Interviewer: What is the target, and where does the binder sit on it?

Designer: It is a GNAT family acetyltransferase from Bacteroidota, possibly one domain of the full protein. The site combines a stretch of strand and loop near the C-terminus with neighbouring helices, strands and loops. Every structure and binding effect here is computed, with none measured.

Interviewer: The target sequence is: MKFRHQKQLTAAERSEIRLLWNREYPAKLNYASLADFDRYLDALPGQSHILMIDEVGRIRGWYFDFKRDGERWFAIIIDSALQEKGLGTQMLDLAKTNASELNGWVADHENDHKSNGEPYRSPLAFYLKNGFQQLPAIRLELDKLSAVKIRWRNE

The starting design, a 70-residue minibinder, is: MSAREQGRRLLSRLADEVFDHPGFFPFSYAEYQELVAALAEIVRAVPPERHEEEARAYLRRWLAEFRARQ

The two are predicted to dock like this:
Amino acid sequence: MKFRHQKQLTAAERSEIRLLWNREYPAKLNYASLADFDRYLDALPGQSHILMIDEVGRIRGWYFDFKRDGERWFAIIIDSALQEKGLGTQMLDLAKTNASELNGWVADHENDHKSNGEPYRSPLAFYLKNGFQQLPAIRLELDKLSAVKIRWRNE
Amino acid sequence: MSAREQGRRLLSRLADEVFDHPGFFPFSYAEYQELVAALAEIVRAVPPERHEEEARAYLRRWLAEFRARQ
């Protein structure tokens, strides 16, 4: 696996990442078109990206962060076929080298399903193992997303 | 059910329709709380049969103002 840092995504990269998003996230969060996905990305100021690329040049993982209201927010998507290889930890370690704080929304439940019908597994335990703190009083509650805030700080 | 919880449920239900964003709108936590509080005020001020119409109108105005600041 090769990890590539960049500030912008090409149209081809956005197209490939949208497909990864639609495979790995809950189906109710899917972006049906590239135009809709571009609209999501265009709303995110101060973006930074890490692409995880396999030996044939396919994007198999994506980390991104952006700045909102004085806080740096992030998310990670990794191809589920590559789970249990420590790649999420590697990507987080790379992200942490350039940040003093990372904030995220994570599902703390397993009530949602991916497009293939499998449950979307909560990543909460993974983040706690990687030095994140759960802030249980801070929740985002929408029809398409029920999530708790997590935060990591460089101490 | 409190007015705040009713406001939260209105936002939860109307966000997809109003925010011209097929996923969730990437508003901040402060913006989320502001919207919930504003919808709670609508719940307190108008009869239940008007809640969705008034909430939708408020959210559309908020979105227009948000976009004007971008």

Each mutant is compared with the parent, the best design so far. Binder loop residue F27 rests against target L142. Is F27H enhancing, neutral or detrimental?

Designer: Detrimental to predicted affinity. The mutant has no reliable pose, so its contacts are unknown. Histidine is smaller and more polar than phenylalanine, and probably a poorer partner for leucine.

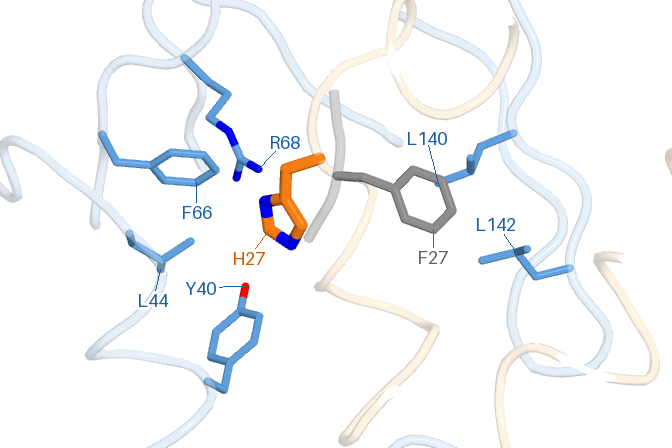
F27H laid onto the parent's pose near target R68, L140 and L142, with the old side chain gray, the new one orange and target residues blue. Dashes in these pictures mark polar contacts in a single prediction; the text follows the consensus of the predictions, so the two can differ.

Interviewer: In the same loop, G23 grazes target Y31 and K144. Does G23E weaken the interaction?

Designer: Yes, it is predicted to, and no dependable binding pose emerges. Glycine needs little room and allows unusual backbone angles, either of which may matter in this loop.

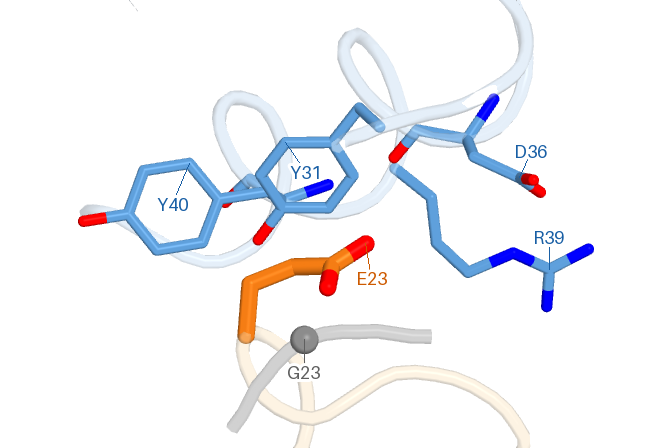
G23E laid onto the parent's pose, near target Y31, D36, R39 and Y40.

Interviewer: A30, in the binder's second helix, only just reaches target D69. Does A30R improve binding?

Designer: Yes, predicted binding improves. The arginine forms a salt bridge with target D69, plausibly because its long side chain brings a positive charge to a carboxylate that alanine cannot pair with. A30R is carried forward.

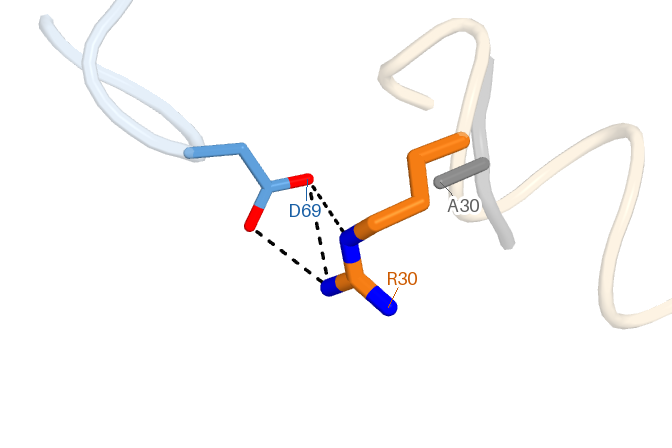
A30R beside target D69.

Interviewer: F27Y adds a hydroxyl to the binder ring that lies against target L142. How would you classify its effect?

Designer: As detrimental, in the prediction. The binder cannot be placed with confidence. An aromatic ring alone seems insufficient, perhaps because the hydroxyl lacks room or a hydrogen-bonding partner.

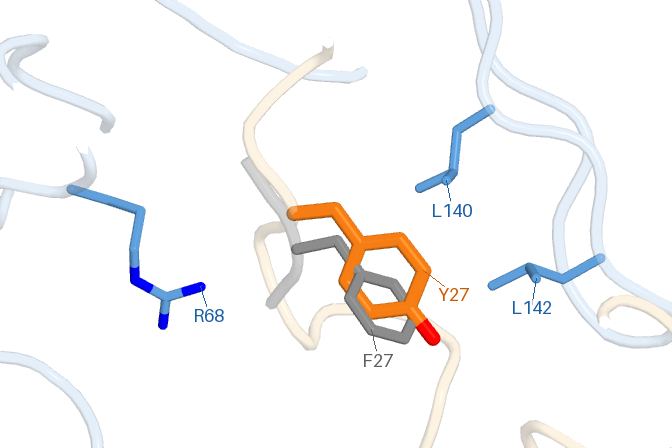
F27Y with target R68, L140 and L142.

Interviewer: Binder loop residue F25 has no consistent contact with the target. Does F25P weaken the interaction?

Designer: No, the modelled interaction tightens greatly. Proline packs against target L142, the backbones of binder H21 and G23 gain hydrogen bonds to target K144, and binder S28 settles against target R68. In exchange, binder H21 leaves target Y31, and binder P26 and E31 lose their polar links to target R68. Proline restricts the backbone, so it may hold the loop in a shape that fits the site. F25P joins A30R in the parent.

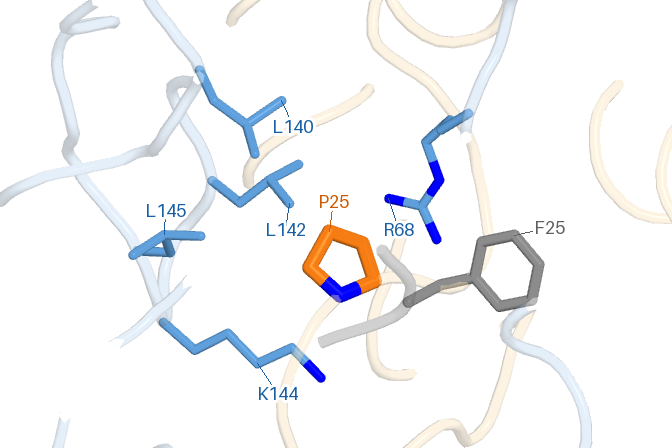
F25P among target R68, L140, L142, K144 and L145.

Interviewer: F27L offers target L142 a leucine in place of the binder's phenylalanine. Is binding better than the parent's?

Designer: No, computed binding declines sharply. The leucine only skims target R68 and W105, and the pose shifts. Binder D20 and H21 find target R39 and L29 respectively, but contacts with target E141, K144 and Y31 are lost. Hydrophobicity apparently cannot replace the ring's size and flat shape.

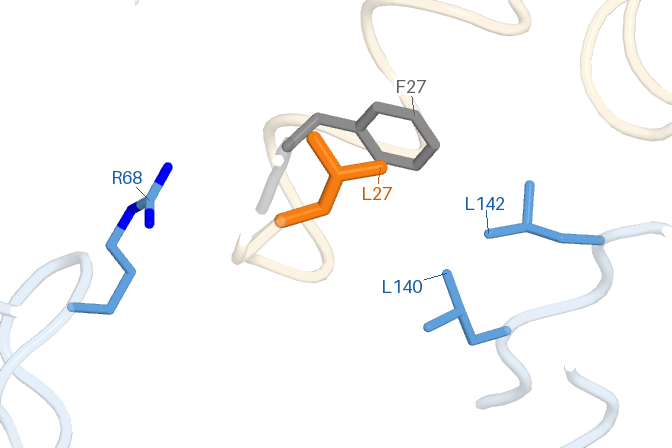
F27L with target R68, L140 and L142.

Interviewer: In the binder's loop, F24 nestles among target W21, Y25, Y40 and L145, with a backbone hydrogen bond to target Y31. Is F24E enhancing, neutral or detrimental?

Designer: The predicted effect is detrimental. Glutamate makes a hydrogen bond to target Y40 but gives up the ring's packing. Placing a charge in this largely aromatic pocket probably costs more than that bond returns.

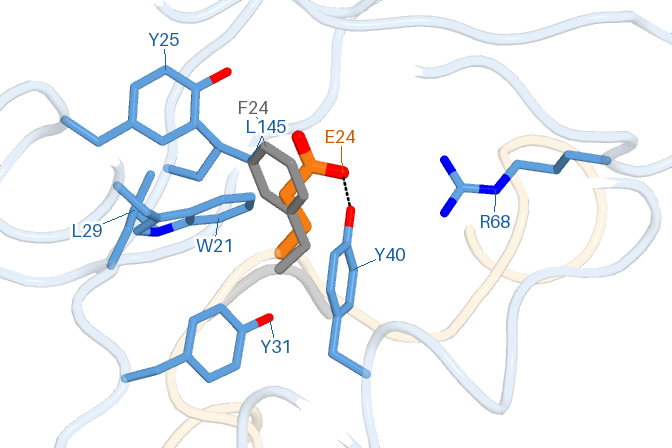
F24E among target W21, Y25, Y31, Y40 and L145.

Interviewer: Y32, in the binder's second helix, lies on target L140 and hydrogen-bonds to the backbone of target E141. Does Y32H weaken the interaction?

Designer: Yes, the prediction is much weaker, with no trustworthy pose. Histidine may be too short to cover the leucine and reach that backbone together.

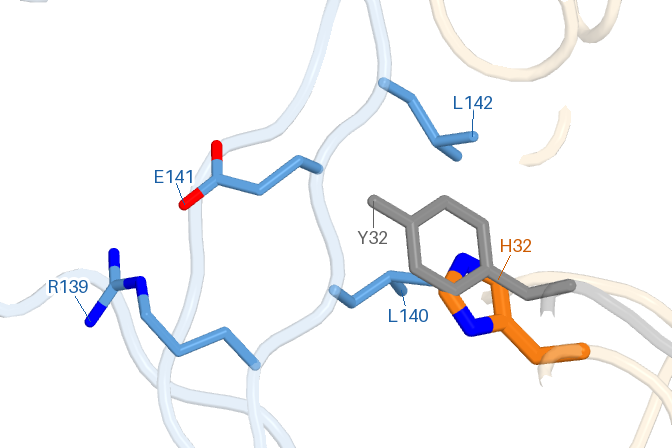
Y32H beside target R139, L140, E141 and L142.

Interviewer: F24Y keeps a ring where the binder meets target W21, Y25, Y40 and L145. Does binding improve?

Designer: No, predicted binding is on a par. Tyrosine retains the packing with target W21, Y40 and L145 and the backbone bond to target Y31. The pocket seems to tolerate the hydroxyl without rewarding it, and the parent keeps F24.

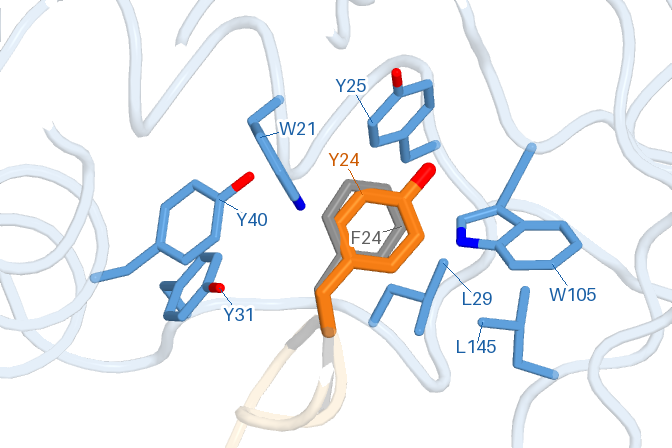
F24Y among target W21, Y25, Y31, Y40 and L145.

Interviewer: The backbone of binder G23 now hydrogen-bonds to target K144. How would you classify G23Q?

Designer: Strongly detrimental to computed affinity. Glutamine contacts target W21, L29 and Y31, with a backbone bond to the last. However, binder H21 loses its bond to target K144, and binder P22 comes away from target Y31 and D36. With glutamate also unfavorable, the likely lesson is that a side chain here disturbs the loop, even when it makes contacts of its own.

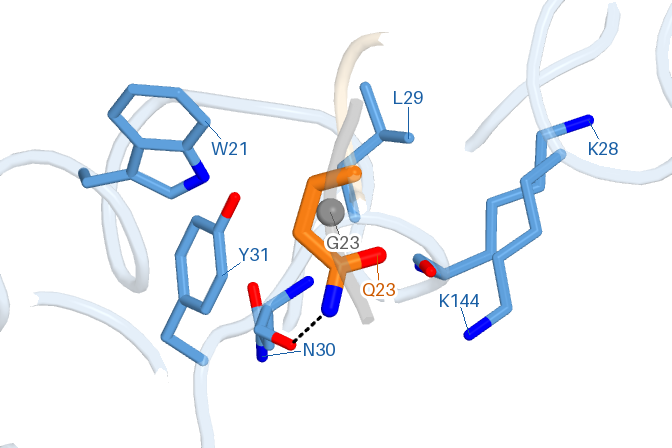
G23Q near target W21, L29, Y31 and K144.

Interviewer: Binder loop residue S28 touches target R68 and hydrogen-bonds to target D69. Does S28E improve on the parent?

Designer: No, predicted binding falls steeply. Glutamate forms a salt bridge with target R68, but the bond to target D69 goes, and binder F24 loses contact with target W21 and Y25. The longer, acidic side chain may repel the aspartate and nudge the loop out of place.

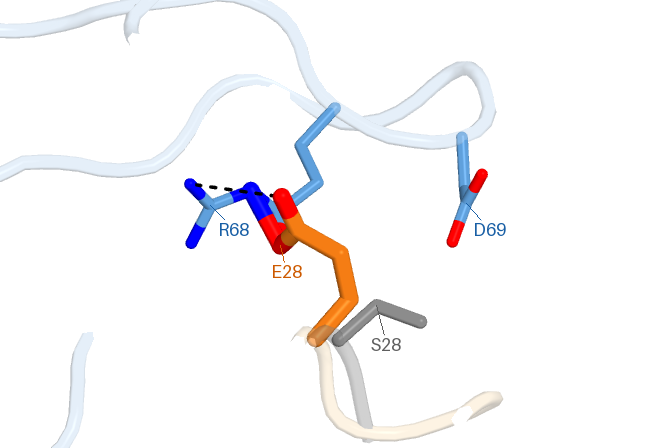
S28E with target R68 and D69.

Interviewer: Y29, in the binder's second helix, leans on target W105 and I138. Does Y29L weaken the interaction?

Designer: Yes, severely in the prediction, and the pose becomes uncertain. Leucine presumably cannot match the broad face that tyrosine presents to the tryptophan and isoleucine.

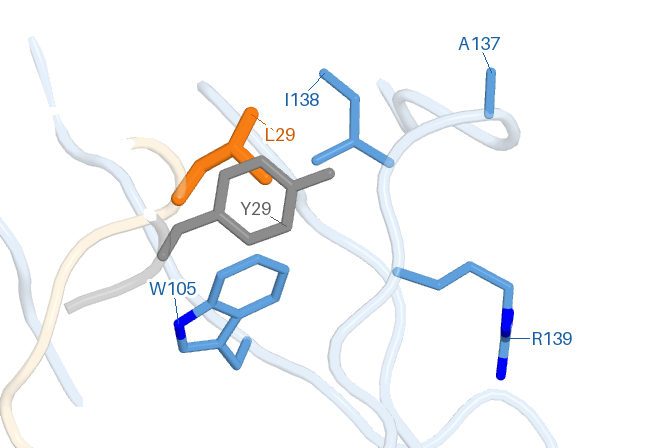
Y29L near target W105, A137, I138 and R139.

Interviewer: A15, in the binder's first helix, lightly brushes target L142. Is A15R enhancing, neutral or detrimental?

Designer: Highly detrimental, as modelled. Arginine does pack against target L142, but binder H21 and G23 both lose their backbone bonds to target K144. Its bulk or positive charge may displace that lysine.

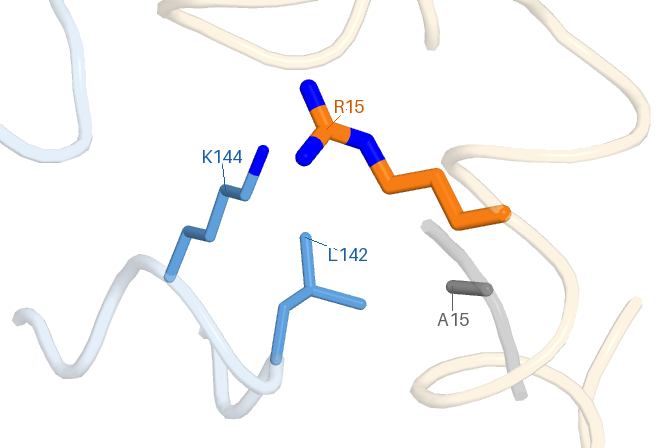
A15R beside target L142 and K144.

Interviewer: F27V puts a small, branched side chain where the binder's ring meets target L142. Is the interaction weakened?

Designer: Yes, it is expected to be far weaker, and no convincing pose is found. Valine probably leaves space unfilled. Together with histidine, tyrosine and leucine, it suggests a need for a large, flat, wholly nonpolar side chain.

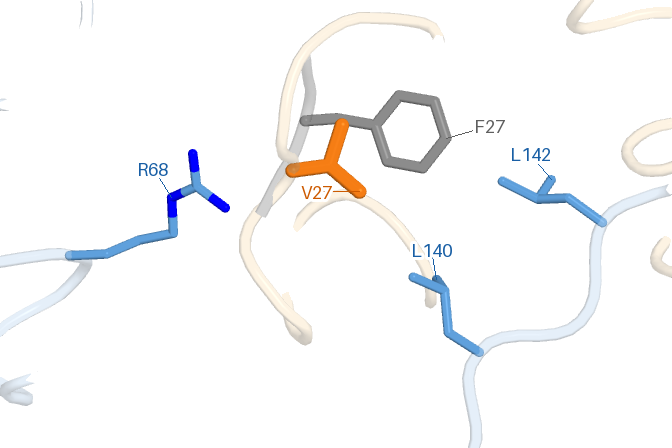
F27V laid onto the parent's pose, near target R68, L140 and L142.

Interviewer: Binder loop residue H21 holds target K144 through a backbone hydrogen bond. Does H21Y improve binding?

Designer: Yes, computed binding improves. Tyrosine keeps the bond and also lies against the lysine. Binder Y32 gains contact with target L142, while binder F24 loses target Y25. A ring along the lysine's hydrocarbon stem could contribute, though so could simply replacing histidine. H21Y is carried forward.

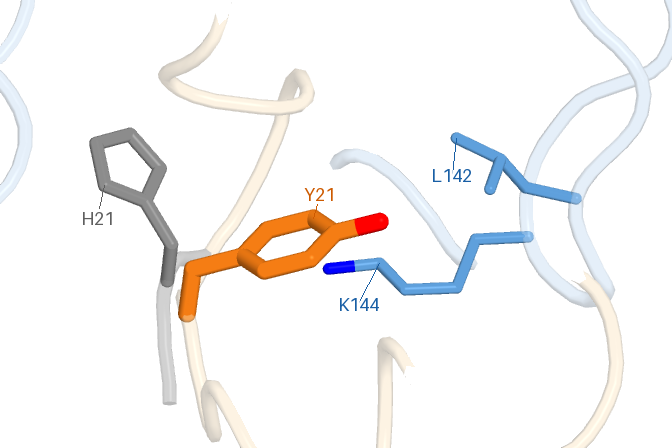
H21Y with target L142 and K144.

Interviewer: Y21E then removes that ring from target K144. How would you classify the substitution?

Designer: Neutral for predicted affinity. The backbone bond survives, while the ring's packing and the contact between binder Y32 and target L142 disappear. Binder P25 and R30 gain packing with target K144 and D69 respectively, which may compensate. The ring therefore seems dispensable, and the contacts don't fully explain why histidine fares worse. The parent keeps Y21.

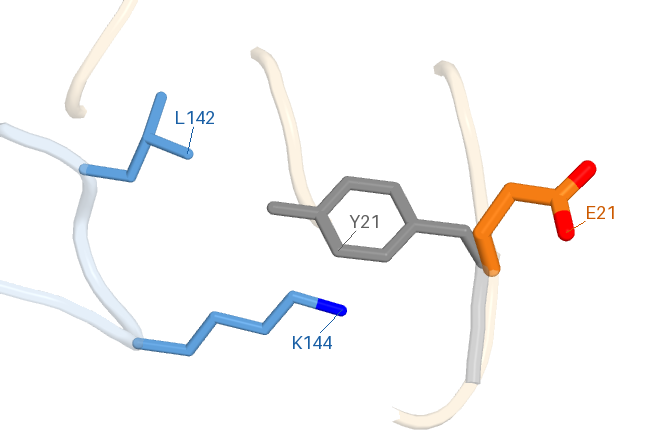
Y21E with target L142 and K144.

Interviewer: R13, in the binder's first helix, makes no lasting target contact. Does reversing its charge with R13D weaken the interaction?

Designer: No, the modelled interaction is essentially unaffected. Aspartate does not engage the target either, which probably explains the indifference. The substitution is not kept.

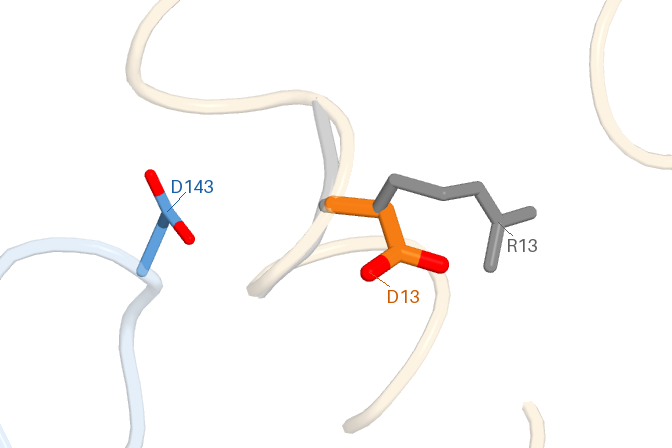
R13D with target D143.

Interviewer: Binder Y32 now covers target L140 and L142 while bonding to the backbone of target E141. Does Y32E improve binding?

Designer: No, predicted binding drops a long way. Glutamate still touches target L140 but loses the other leucine and the hydrogen bond. As with histidine, it seems to lack tyrosine's combination of a broad ring and a far-reaching hydrogen-bond donor.

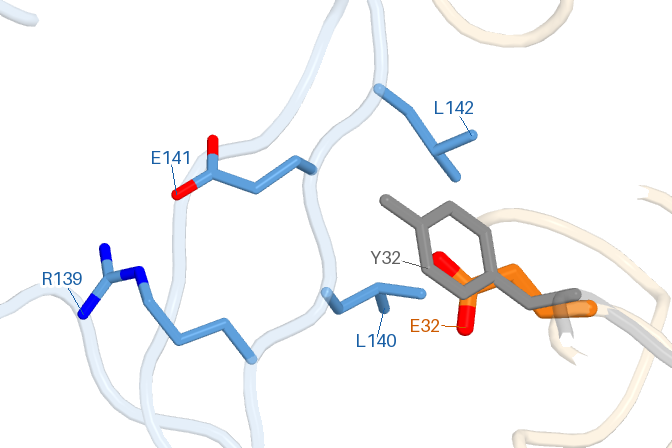
Y32E beside target R139, L140, E141 and L142.

Interviewer: In the binder's loop, P22 sits against target Y31 and D36. Is P22G enhancing, neutral or detrimental?

Designer: Neutral, by the prediction. Glycine makes a backbone bond to target Y31, and binder F24 and P25 gain packing with target Y25 and L140 respectively. Binder G23 and F24 lose backbone bonds to the target, and binder P25 leaves target L145. These exchanges appear to cancel, and P22 stays.

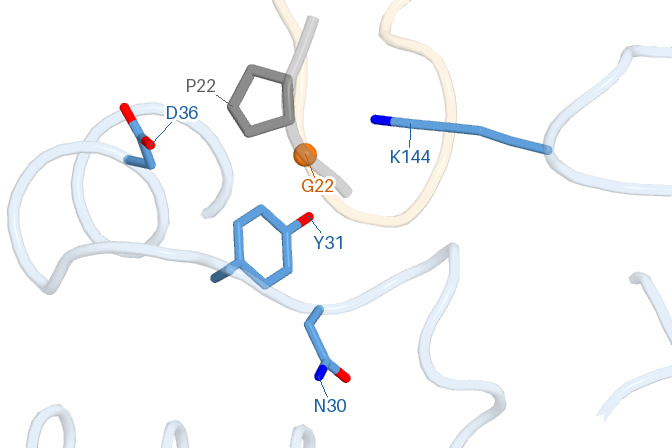
P22G near target N30, Y31, D36 and K144.

Interviewer: Which design is best overall?

Designer: H21Y/F25P/A30R, which is predicted to bind far better than the start and has a confidently modelled interface. Its sequence is: MSAREQGRRLLSRLADEVFDYPGFPPFSYREYQELVAALAEIVRAVPPERHEEEARAYLRRWLAEFRARQ

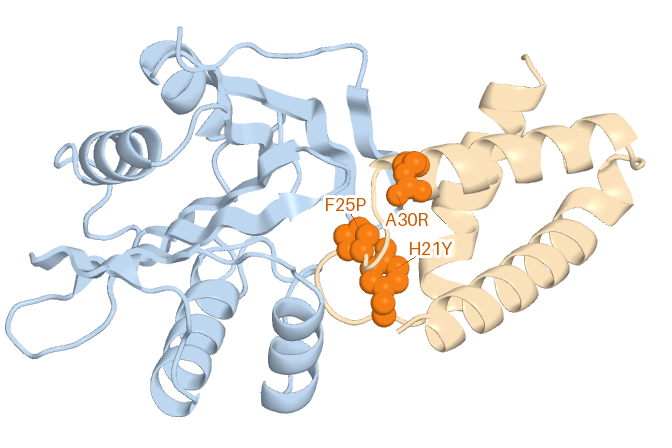
The whole final complex, with the target pale blue, the binder pale orange and the side chains of H21Y/F25P/A30R as orange spheres.

Interviewer: So what does this target want from a binder?

Designer: The predictions favor nonpolar cover for target L140, L142 and L145, supported by hydrogen bonds from the binder's loop backbone to target K144. In that loop, they favor glycine at 23, phenylalanine or tyrosine at 24, proline at 25 and specifically phenylalanine at 27. In the binder's second helix, they favor Y29 against target W105 and I138, R30 paired with target D69, and Y32 reaching across the leucines to the backbone of target E141. Binder R8, S12 and D16 also contact the target's E141 to K144 stretch, though no mutant tests them.

Binder positions 13, 21 and 22 allow some latitude. The predictions argue against replacing the binder's rings at 24, 27, 29 and 32 with smaller or charged side chains, and against long polar ones at 15, 23 and 28, where a new contact can come at the expense of the loop's existing hold on the target.